Biochemist: The target, a cold shock domain-containing protein from Planctomycetota, exposes aromatic rings on its strands, fringed by charged side chains. How does a helical minibinder cover the rings while accommodating the charges?

Target: MSNQPVPGDRLNTEGAVKWFDSRKGFGFIVGPNGEDIFVHYSVIQGDGFKALDDGTQVKYEAEFTPKGWRATAVSLSGGATDSSPEVVVRPQHQRTPSR

Starting binder: SKKQKMIESFINAFEQLEDIFEEEKKKQGEAEAEKELKEMFPTLLKRAKKEFKSEEDFNEFKKRFQKRNPKLFKRVFGLQ

Modelled complex:
């Protein structure tokens, strides 16, 4: 009996989008044990649902319900150039540095 | 096992779509909620058929789905 969640269990972590259909407004994230985490577009921050291609890394919160894991909040994991140090402020003009 | 996890995942997904239907019914009325569900069920079925590589695996999924939730099974596959 390996991993049996119970109703009320929660996740707050990162994972990859399994698939998301932006026209139909739903899809799934791959959970830490390979579970499918159900995602409805209404819990996705802003217009982030338009960028949820397969494999996109997201931050999410989820709750286990009698009907399986369901996301309660989803956001994209990072910005366009966030992986680089600030020193690489690309030669291109940058927008507002704050916020 | 991988097959068992996939079967469980798709059954869970269909049941969660039913929950979305009930939520949308409260917000937007039955007609609009039903329209959304009509699009979601076929989309999810297409995904299931694609991911189960054999007819035998897909039939195993249907058999378990029917046993676990016969009312929803009829709604998704049945005589409506």
């Amino acid at each position: 009996m390996s991993n049996q969640p119970v109703p009320g269990d929660r996740l707050n972590t990162e994972g990859a989008v399994k698939w998301f259909d932006s026209r139909k407004g739903f899809g799934f994230i791959v959970g830490p044990n390979g579970e499918d985490i159900f995602v409805h577009y209404s819990v996705i921050q802003g217009d982030g649902f338009k960028a949820l291609d397969d494999g996109t890394q997201v931050k999410y919160e989820a709750e286990f319900t009698p009907k399986g894991w369901r996301a309660t909040a989803v956001s994209l994991s990072g910005g366009a150039t966030d992986s680089s140090p600030e020193v690489v402020v690309r030669p291109q003009h940058q927008r507002t540095p704050s916020r | 096992s991988k097959k068992q996890k996939m079967i469980e995942s798709f059954i869970n997904a269909f049941e969660q779509l039913e929950d979305i239907f009930e939520e949308e019914k409260k917000k937007q009325g039955e007609a609009e909620a039903e329209k959304e569900l009509k699009e979601m069920f076929p989309t999810l079925l297409k995904r299931a058929k694609k991911e189960f590589k054999s007819e035998e695996d897909f039939n195993e999924f249907k058999k378990r789905f029917q046993k676990r939730n016969p009312k929803l099974f009829k709604r998704v596959f049945g005589l409506q």

Structural biologist: It starts with helices 1 and 2 across the target's W19, F26, F28 and F38. All structures and binding changes here are computed predictions, unconfirmed by measurement. Mutated residues are the binder's, and their contact partners are the target's.

Biochemist: The first trial combines A13→V, D19→Y and R47→Q. A13 touches F28, D19 salt-bridges K67, and R47 lies against W19. Is affinity lost?

Structural biologist: Yes, a loss is predicted. V13 and Q47 keep their partners. Y19 touches T65, P66 and K67 but gives up the salt bridge, and the binder's N12 and E15 leave K67. Weaker hold on that lysine may contribute.

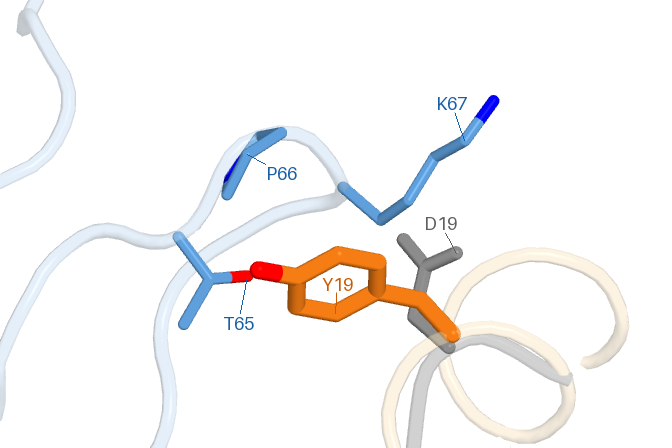
D19→Y near target T65, P66 and K67, with the old binder superimposed on the new pose: old side chain gray, new orange, target blue. Here and below, any dashes link polar atoms that lie close in one sampled model; a bond that most other predictions lack is treated as absent in the text.

Biochemist: Is A13→L alone, at that F28 contact, a stronger binder?

Structural biologist: No, it is predicted to be weaker. Leucine still touches F28, but its bulk may hold the helix away from the target.

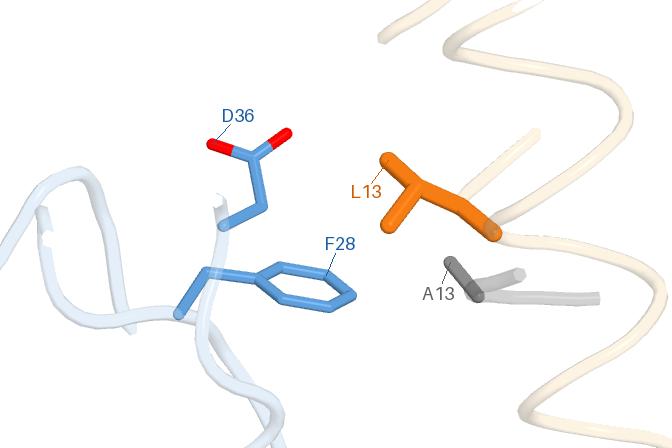
A13→L with target F28 and D36.

Biochemist: Take E39→T, M40→W, R47→W and E51→N, whose original residues meet K24, F26, W19 and K18 respectively. Does this bind more tightly?

Structural biologist: No, far less tightly in the prediction, with no reliable placement. Added bulk and a removed salt-bridge partner are both suspects.

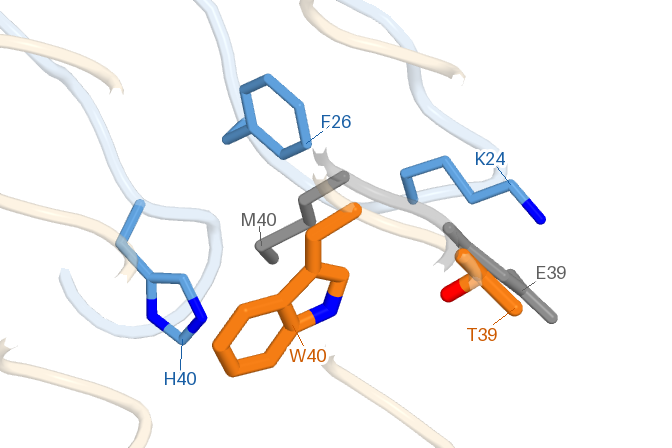
M40→W and E39→T with target K24, F26 and H40.

Biochemist: K63, in helix 3, makes no lasting contact. Is K63→R a help or a hindrance?

Structural biologist: Neither, computationally. Arginine keeps the charge and also stays off the target. The starting design remains the incumbent.

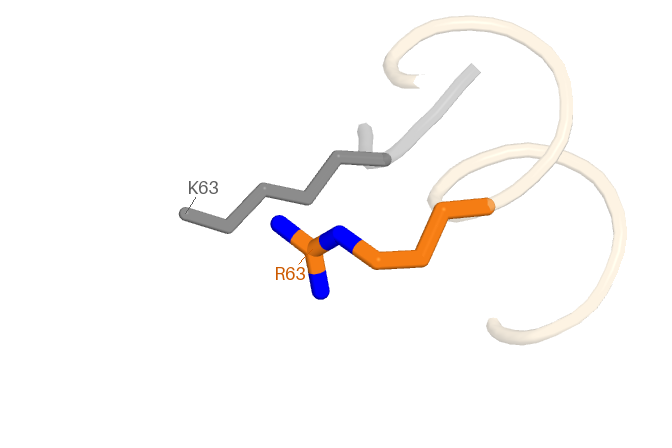
K63→R, with no target residue close enough to draw.

Biochemist: Consider K5→Q, S9→R, E24→I and M40→F. K5 has no steady partner, S9 hydrogen-bonds to D36, E24 grazes H40, and M40 rests on F26. What is the expected effect?

Structural biologist: Diminished binding is expected. F40 reaches F26 and H40. R9 salt-bridges D36 but sits near the target's K18, which loses its bridge to binder E51. Repulsion may outweigh the new pairing.

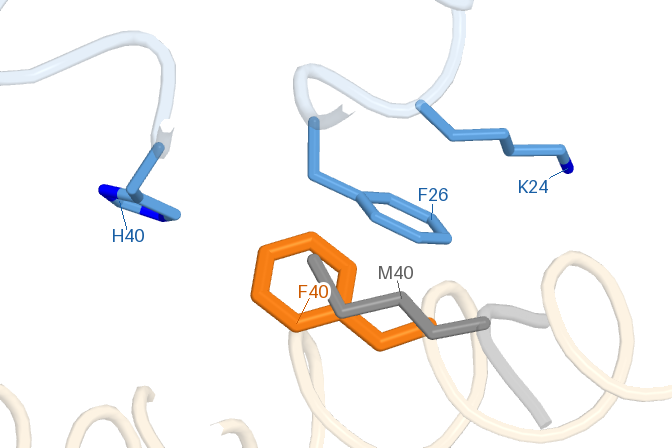
M40→F with target K24, F26 and H40.

Biochemist: L44 spans W19, F26 and F28. Is L44→I a gain or a loss?

Structural biologist: A predicted loss. Isoleucine retains only F26. Branching nearer the backbone apparently gives the same hydrocarbon the wrong shape to cover these rings.

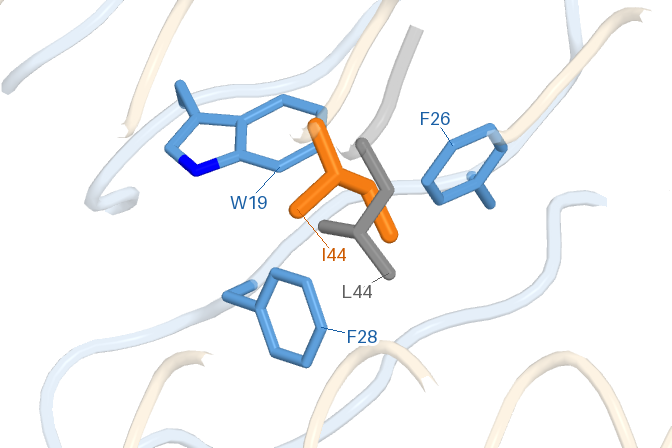
L44→I with target W19, F26 and F28.

Biochemist: Does A13→G, removing the methyl against F28, cost affinity?

Structural biologist: No, predicted affinity rises, and this becomes the incumbent. Glycine only brushes F28 and F38, while binder T43 gains contact with D21. Glycine usually destabilizes helices, but here it may allow closer seating, consistent with leucine's penalty.

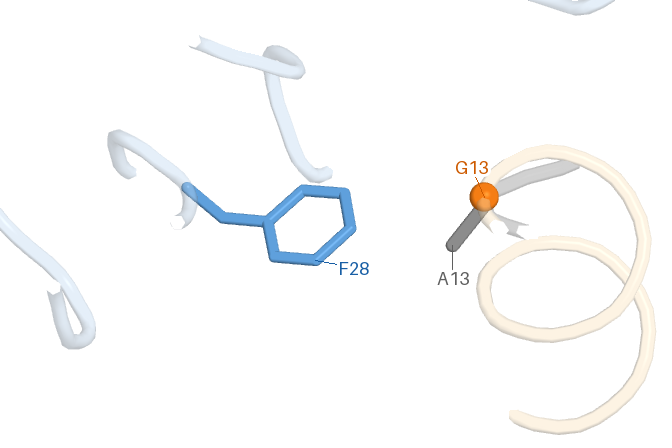
A13→G with target F28.

Biochemist: Now L17→Q, E23→R, L44→I and E51→Q. The leucines cover aromatics, L17 on F26 and F38, while E23 pairs with R70 and E51 with K18. A stronger binder?

Structural biologist: No, much weaker as modelled, and no dependable complex emerges. Putting an amide against the rings, shortening their cover and disrupting salt bridges could all contribute.

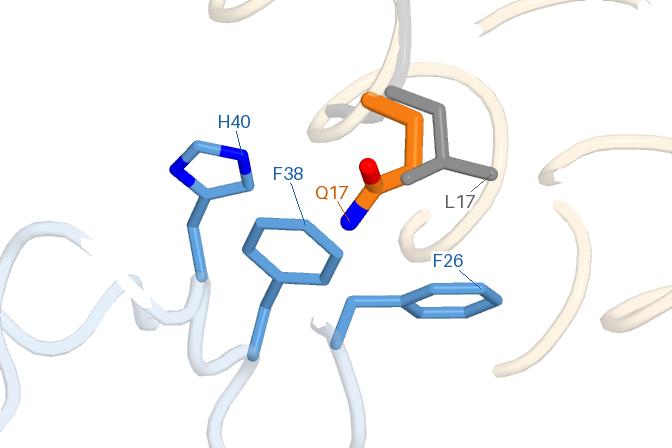
L17→Q with target F26, F38 and H40, the variant superimposed on the earlier pose.

Biochemist: What about Q16→V, R47→Q, E51→Q and R68→I? Q16 touches F38 and K67 and hydrogen-bonds to the backbone of K67 and W69. R47 meets W19, E51 pairs with K18, and R68 skims P66. Tighter than the incumbent?

Structural biologist: No, predicted binding is far looser and the pose uncertain. Valine's side chain cannot make those hydrogen bonds, one plausible cause among several.

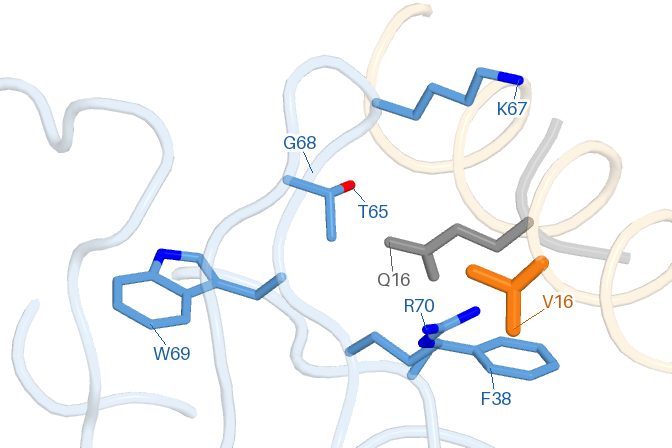
Q16→V with target F38, T65, K67, G68, W69 and R70.

Biochemist: Take G13→P, L17→I, E23→V and E24→D. G13 brushes F28 and F38, L17 covers F26 and F38, E23 bridges to R70, and E24 grazes H40. Help or hindrance?

Structural biologist: A large predicted hindrance. P13 touches F28, I17 loses F26, and V23 and D24 have no steady partners. Hydrogen bonds to the target's D36 and K67 also vanish, perhaps because proline distorts helix 1.

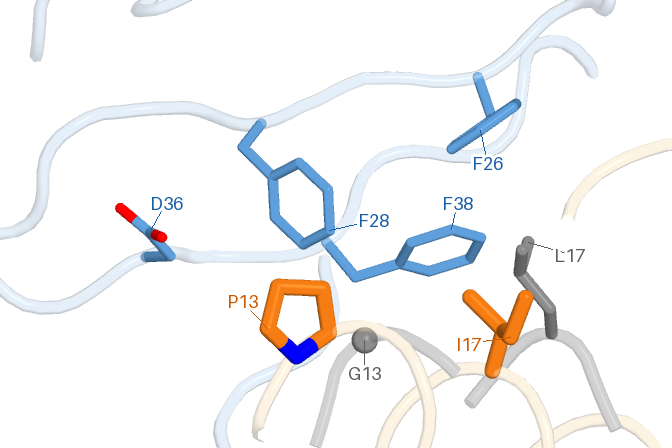
L17→I and G13→P with target F26, F28, D36 and F38.

Biochemist: What should M40→F alone do at its F26 contact?

Structural biologist: It is expected to diminish binding. Phenylalanine touches K24 and F26, but binder T43 loses D21. A rigid ring may displace helix 2, so facing an aromatic with another need not pay.

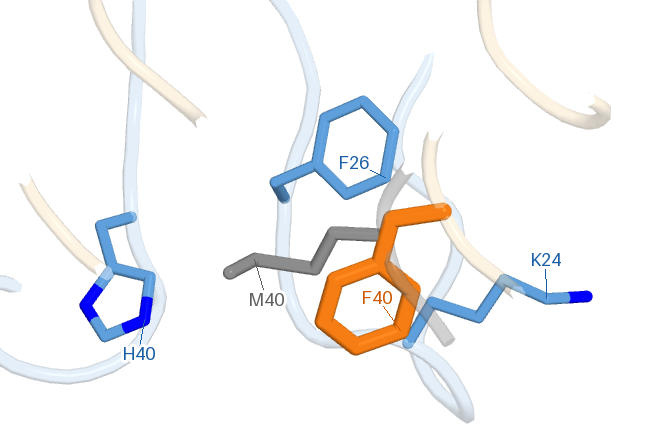
M40→F with target K24, F26 and H40.

Biochemist: E24 only skims H40. Is E24→Q a gain or a loss?

Structural biologist: Neither, by prediction, so the incumbent stays. Glutamine skims H40 too, suggesting that this charge matters little.

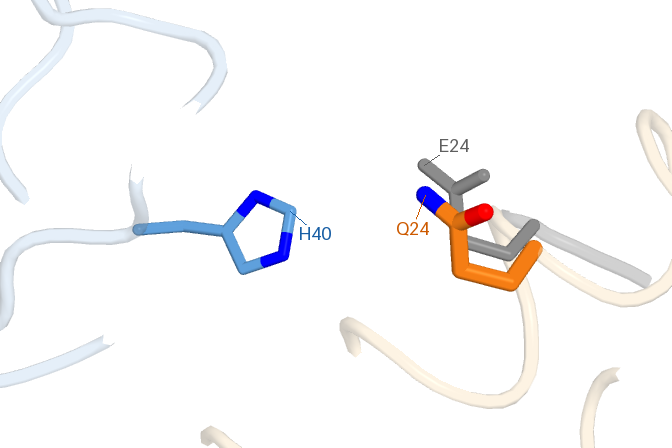
E24→Q with target H40.

Biochemist: Consider Q16→M, L17→M, L44→M and E51→D. Q16 bonds to the target backbone, the leucines cover the rings, and E51 pairs with K18. Is affinity lost?

Structural biologist: Yes, modelled affinity falls. M16 touches F38, K67, G68 and R70 without the hydrogen bonds. M17 keeps its partners, M44 loses W19, and the shorter D51 misses K18. Broader packing at 16 seemingly cannot compensate.

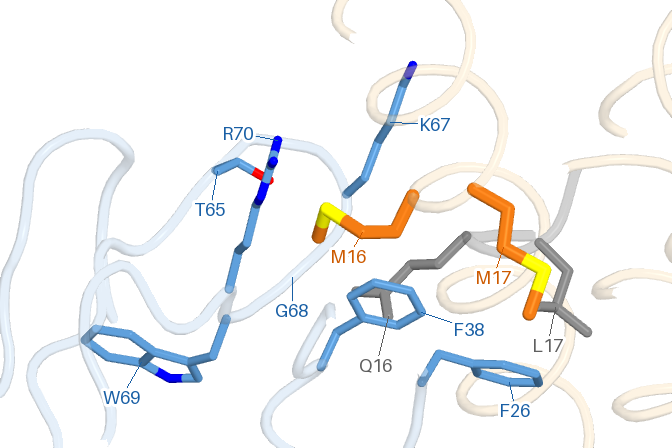
Q16→M and L17→M with target F26, F38, T65, K67, G68, W69 and R70.

Biochemist: R47 lies against W19. Is R47→Q alone stronger?

Structural biologist: No, it is predicted to bind about as well, and is not kept. Glutamine also rests on W19, so a cation seems unnecessary. The earlier losses involving R47→Q probably owe more to its companions.

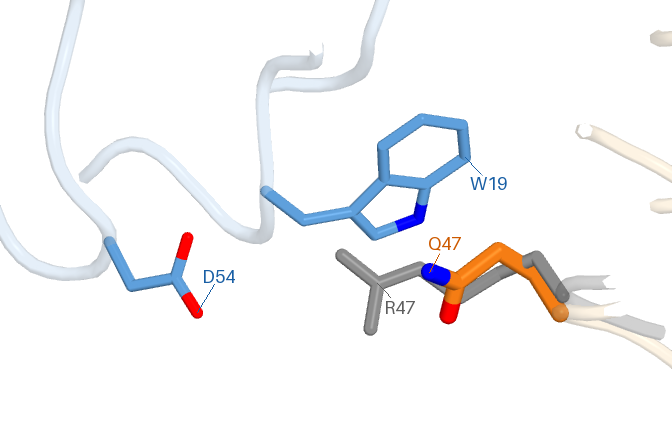
R47→Q with target W19 and D54.

Biochemist: Now Q16→N, E24→Q, M40→T and T43→V. Q16 meets F38 and the backbone of K67 and W69, E24 grazes H40, M40 touches F26, and T43 touches D21, K24 and F26. Tighter than the incumbent?

Structural biologist: Yes, tighter in the prediction, and all four carry forward. N16 keeps F38 and the K67 backbone bond, Q24 still grazes H40, T40 touches K24 and F26, and V43 touches D21 and F26. Binder E36 gains a salt bridge to K24 and binder K5 bonds to the N33 backbone, while binder E23 loses R70. Shorter side chains may permit a closer fit, but no single mutation can take credit.

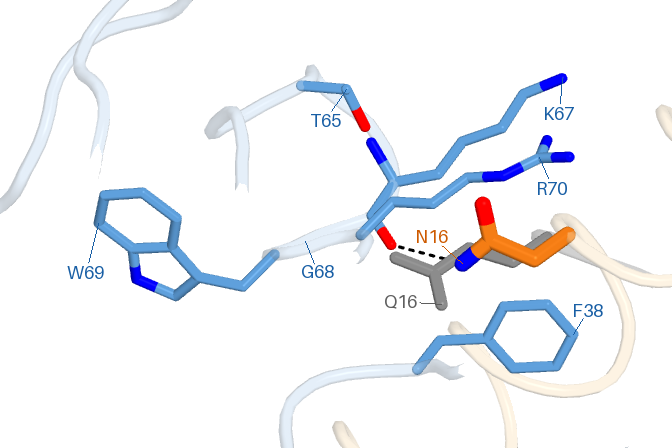
Q16→N with target F38, T65, K67, G68, W69 and R70.

Biochemist: E15 touches K67, L17 covers F26 and F38, and L44 now covers W19 and F26. Do E15→R, L17→K and L44→Y help or hinder?

Structural biologist: They hinder greatly, by prediction, leaving no trustworthy pose. Arginine beside a lysine, a charge buried among rings and a bulky tyrosine are all possible causes.

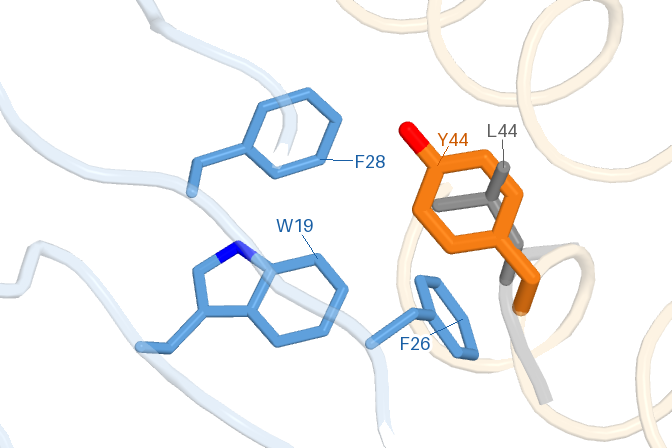
L44→Y with target W19, F26 and F28, the variant superimposed on the earlier pose.

Biochemist: S9 touches and hydrogen-bonds to D36, while E56 and G78 lack steady contacts. What is expected from S9→T, E56→K and G78→A?

Structural biologist: Enhanced binding is expected, and all three are kept. T9 retains the D36 bond and adds packing on F28, plausibly through its methyl, though binder K5 loses N33. K56 and A78 stay off the target, but indirect contributions remain possible.

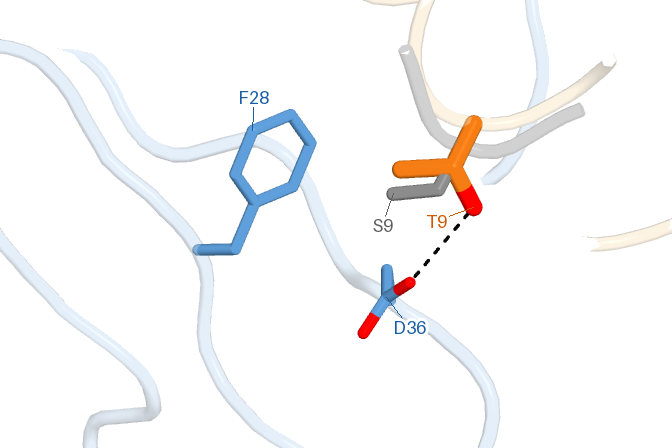
S9→T with target F28 and D36.

Biochemist: Which design is best overall?

Structural biologist: That last one, with a confidently modelled interface and far better predicted binding than the start. It carries S9→T, A13→G, Q16→N, E24→Q, M40→T, T43→V, E56→K and G78→A.

Final binder: SKKQKMIETFINGFENLEDIFEEQKKKQGEAEAEKELKETFPVLLKRAKKEFKSEKDFNEFKKRFQKRNPKLFKRVFALQ

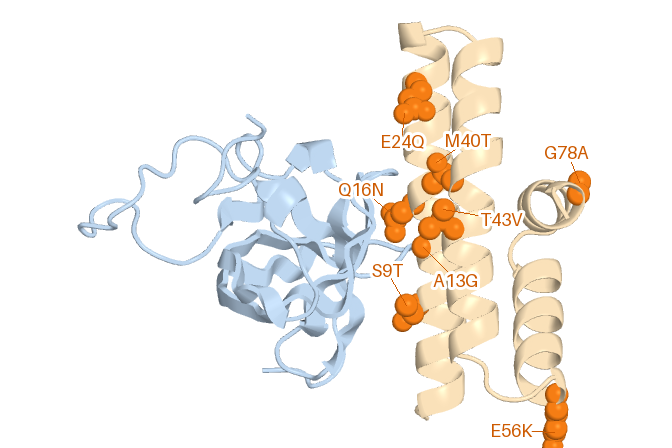
The final complex, target pale blue and binder pale orange, with side chains changed from the start as orange spheres.

Biochemist: So what does this target want?

Structural biologist: The predictions favor close-fitting aliphatic cover for its rings: binder L17 on F26 and F38, L44 on W19 and F26, and I20 on F38, H40 and R70. They favor glycine at binder position 13 and, as part of a combination, compact threonine and valine at 40 and 43. Short polar side chains suit 9 and 16, bonding to the target's D36 and K67 backbone.

Around the rim, the best model pairs binder acids with target lysines: D19 with K67, E36 and E39 with K24, and E51 with K18. Binder positions 24 and 47 each tolerate glutamine. The predictions argue against bulk at 13, an aromatic at 40 and isoleucine at 44. Less certainly, because those mutations came in groups, they discourage polar residues at 17, losing the hydrogen bond at 16, and positive charges beside the target's lysines.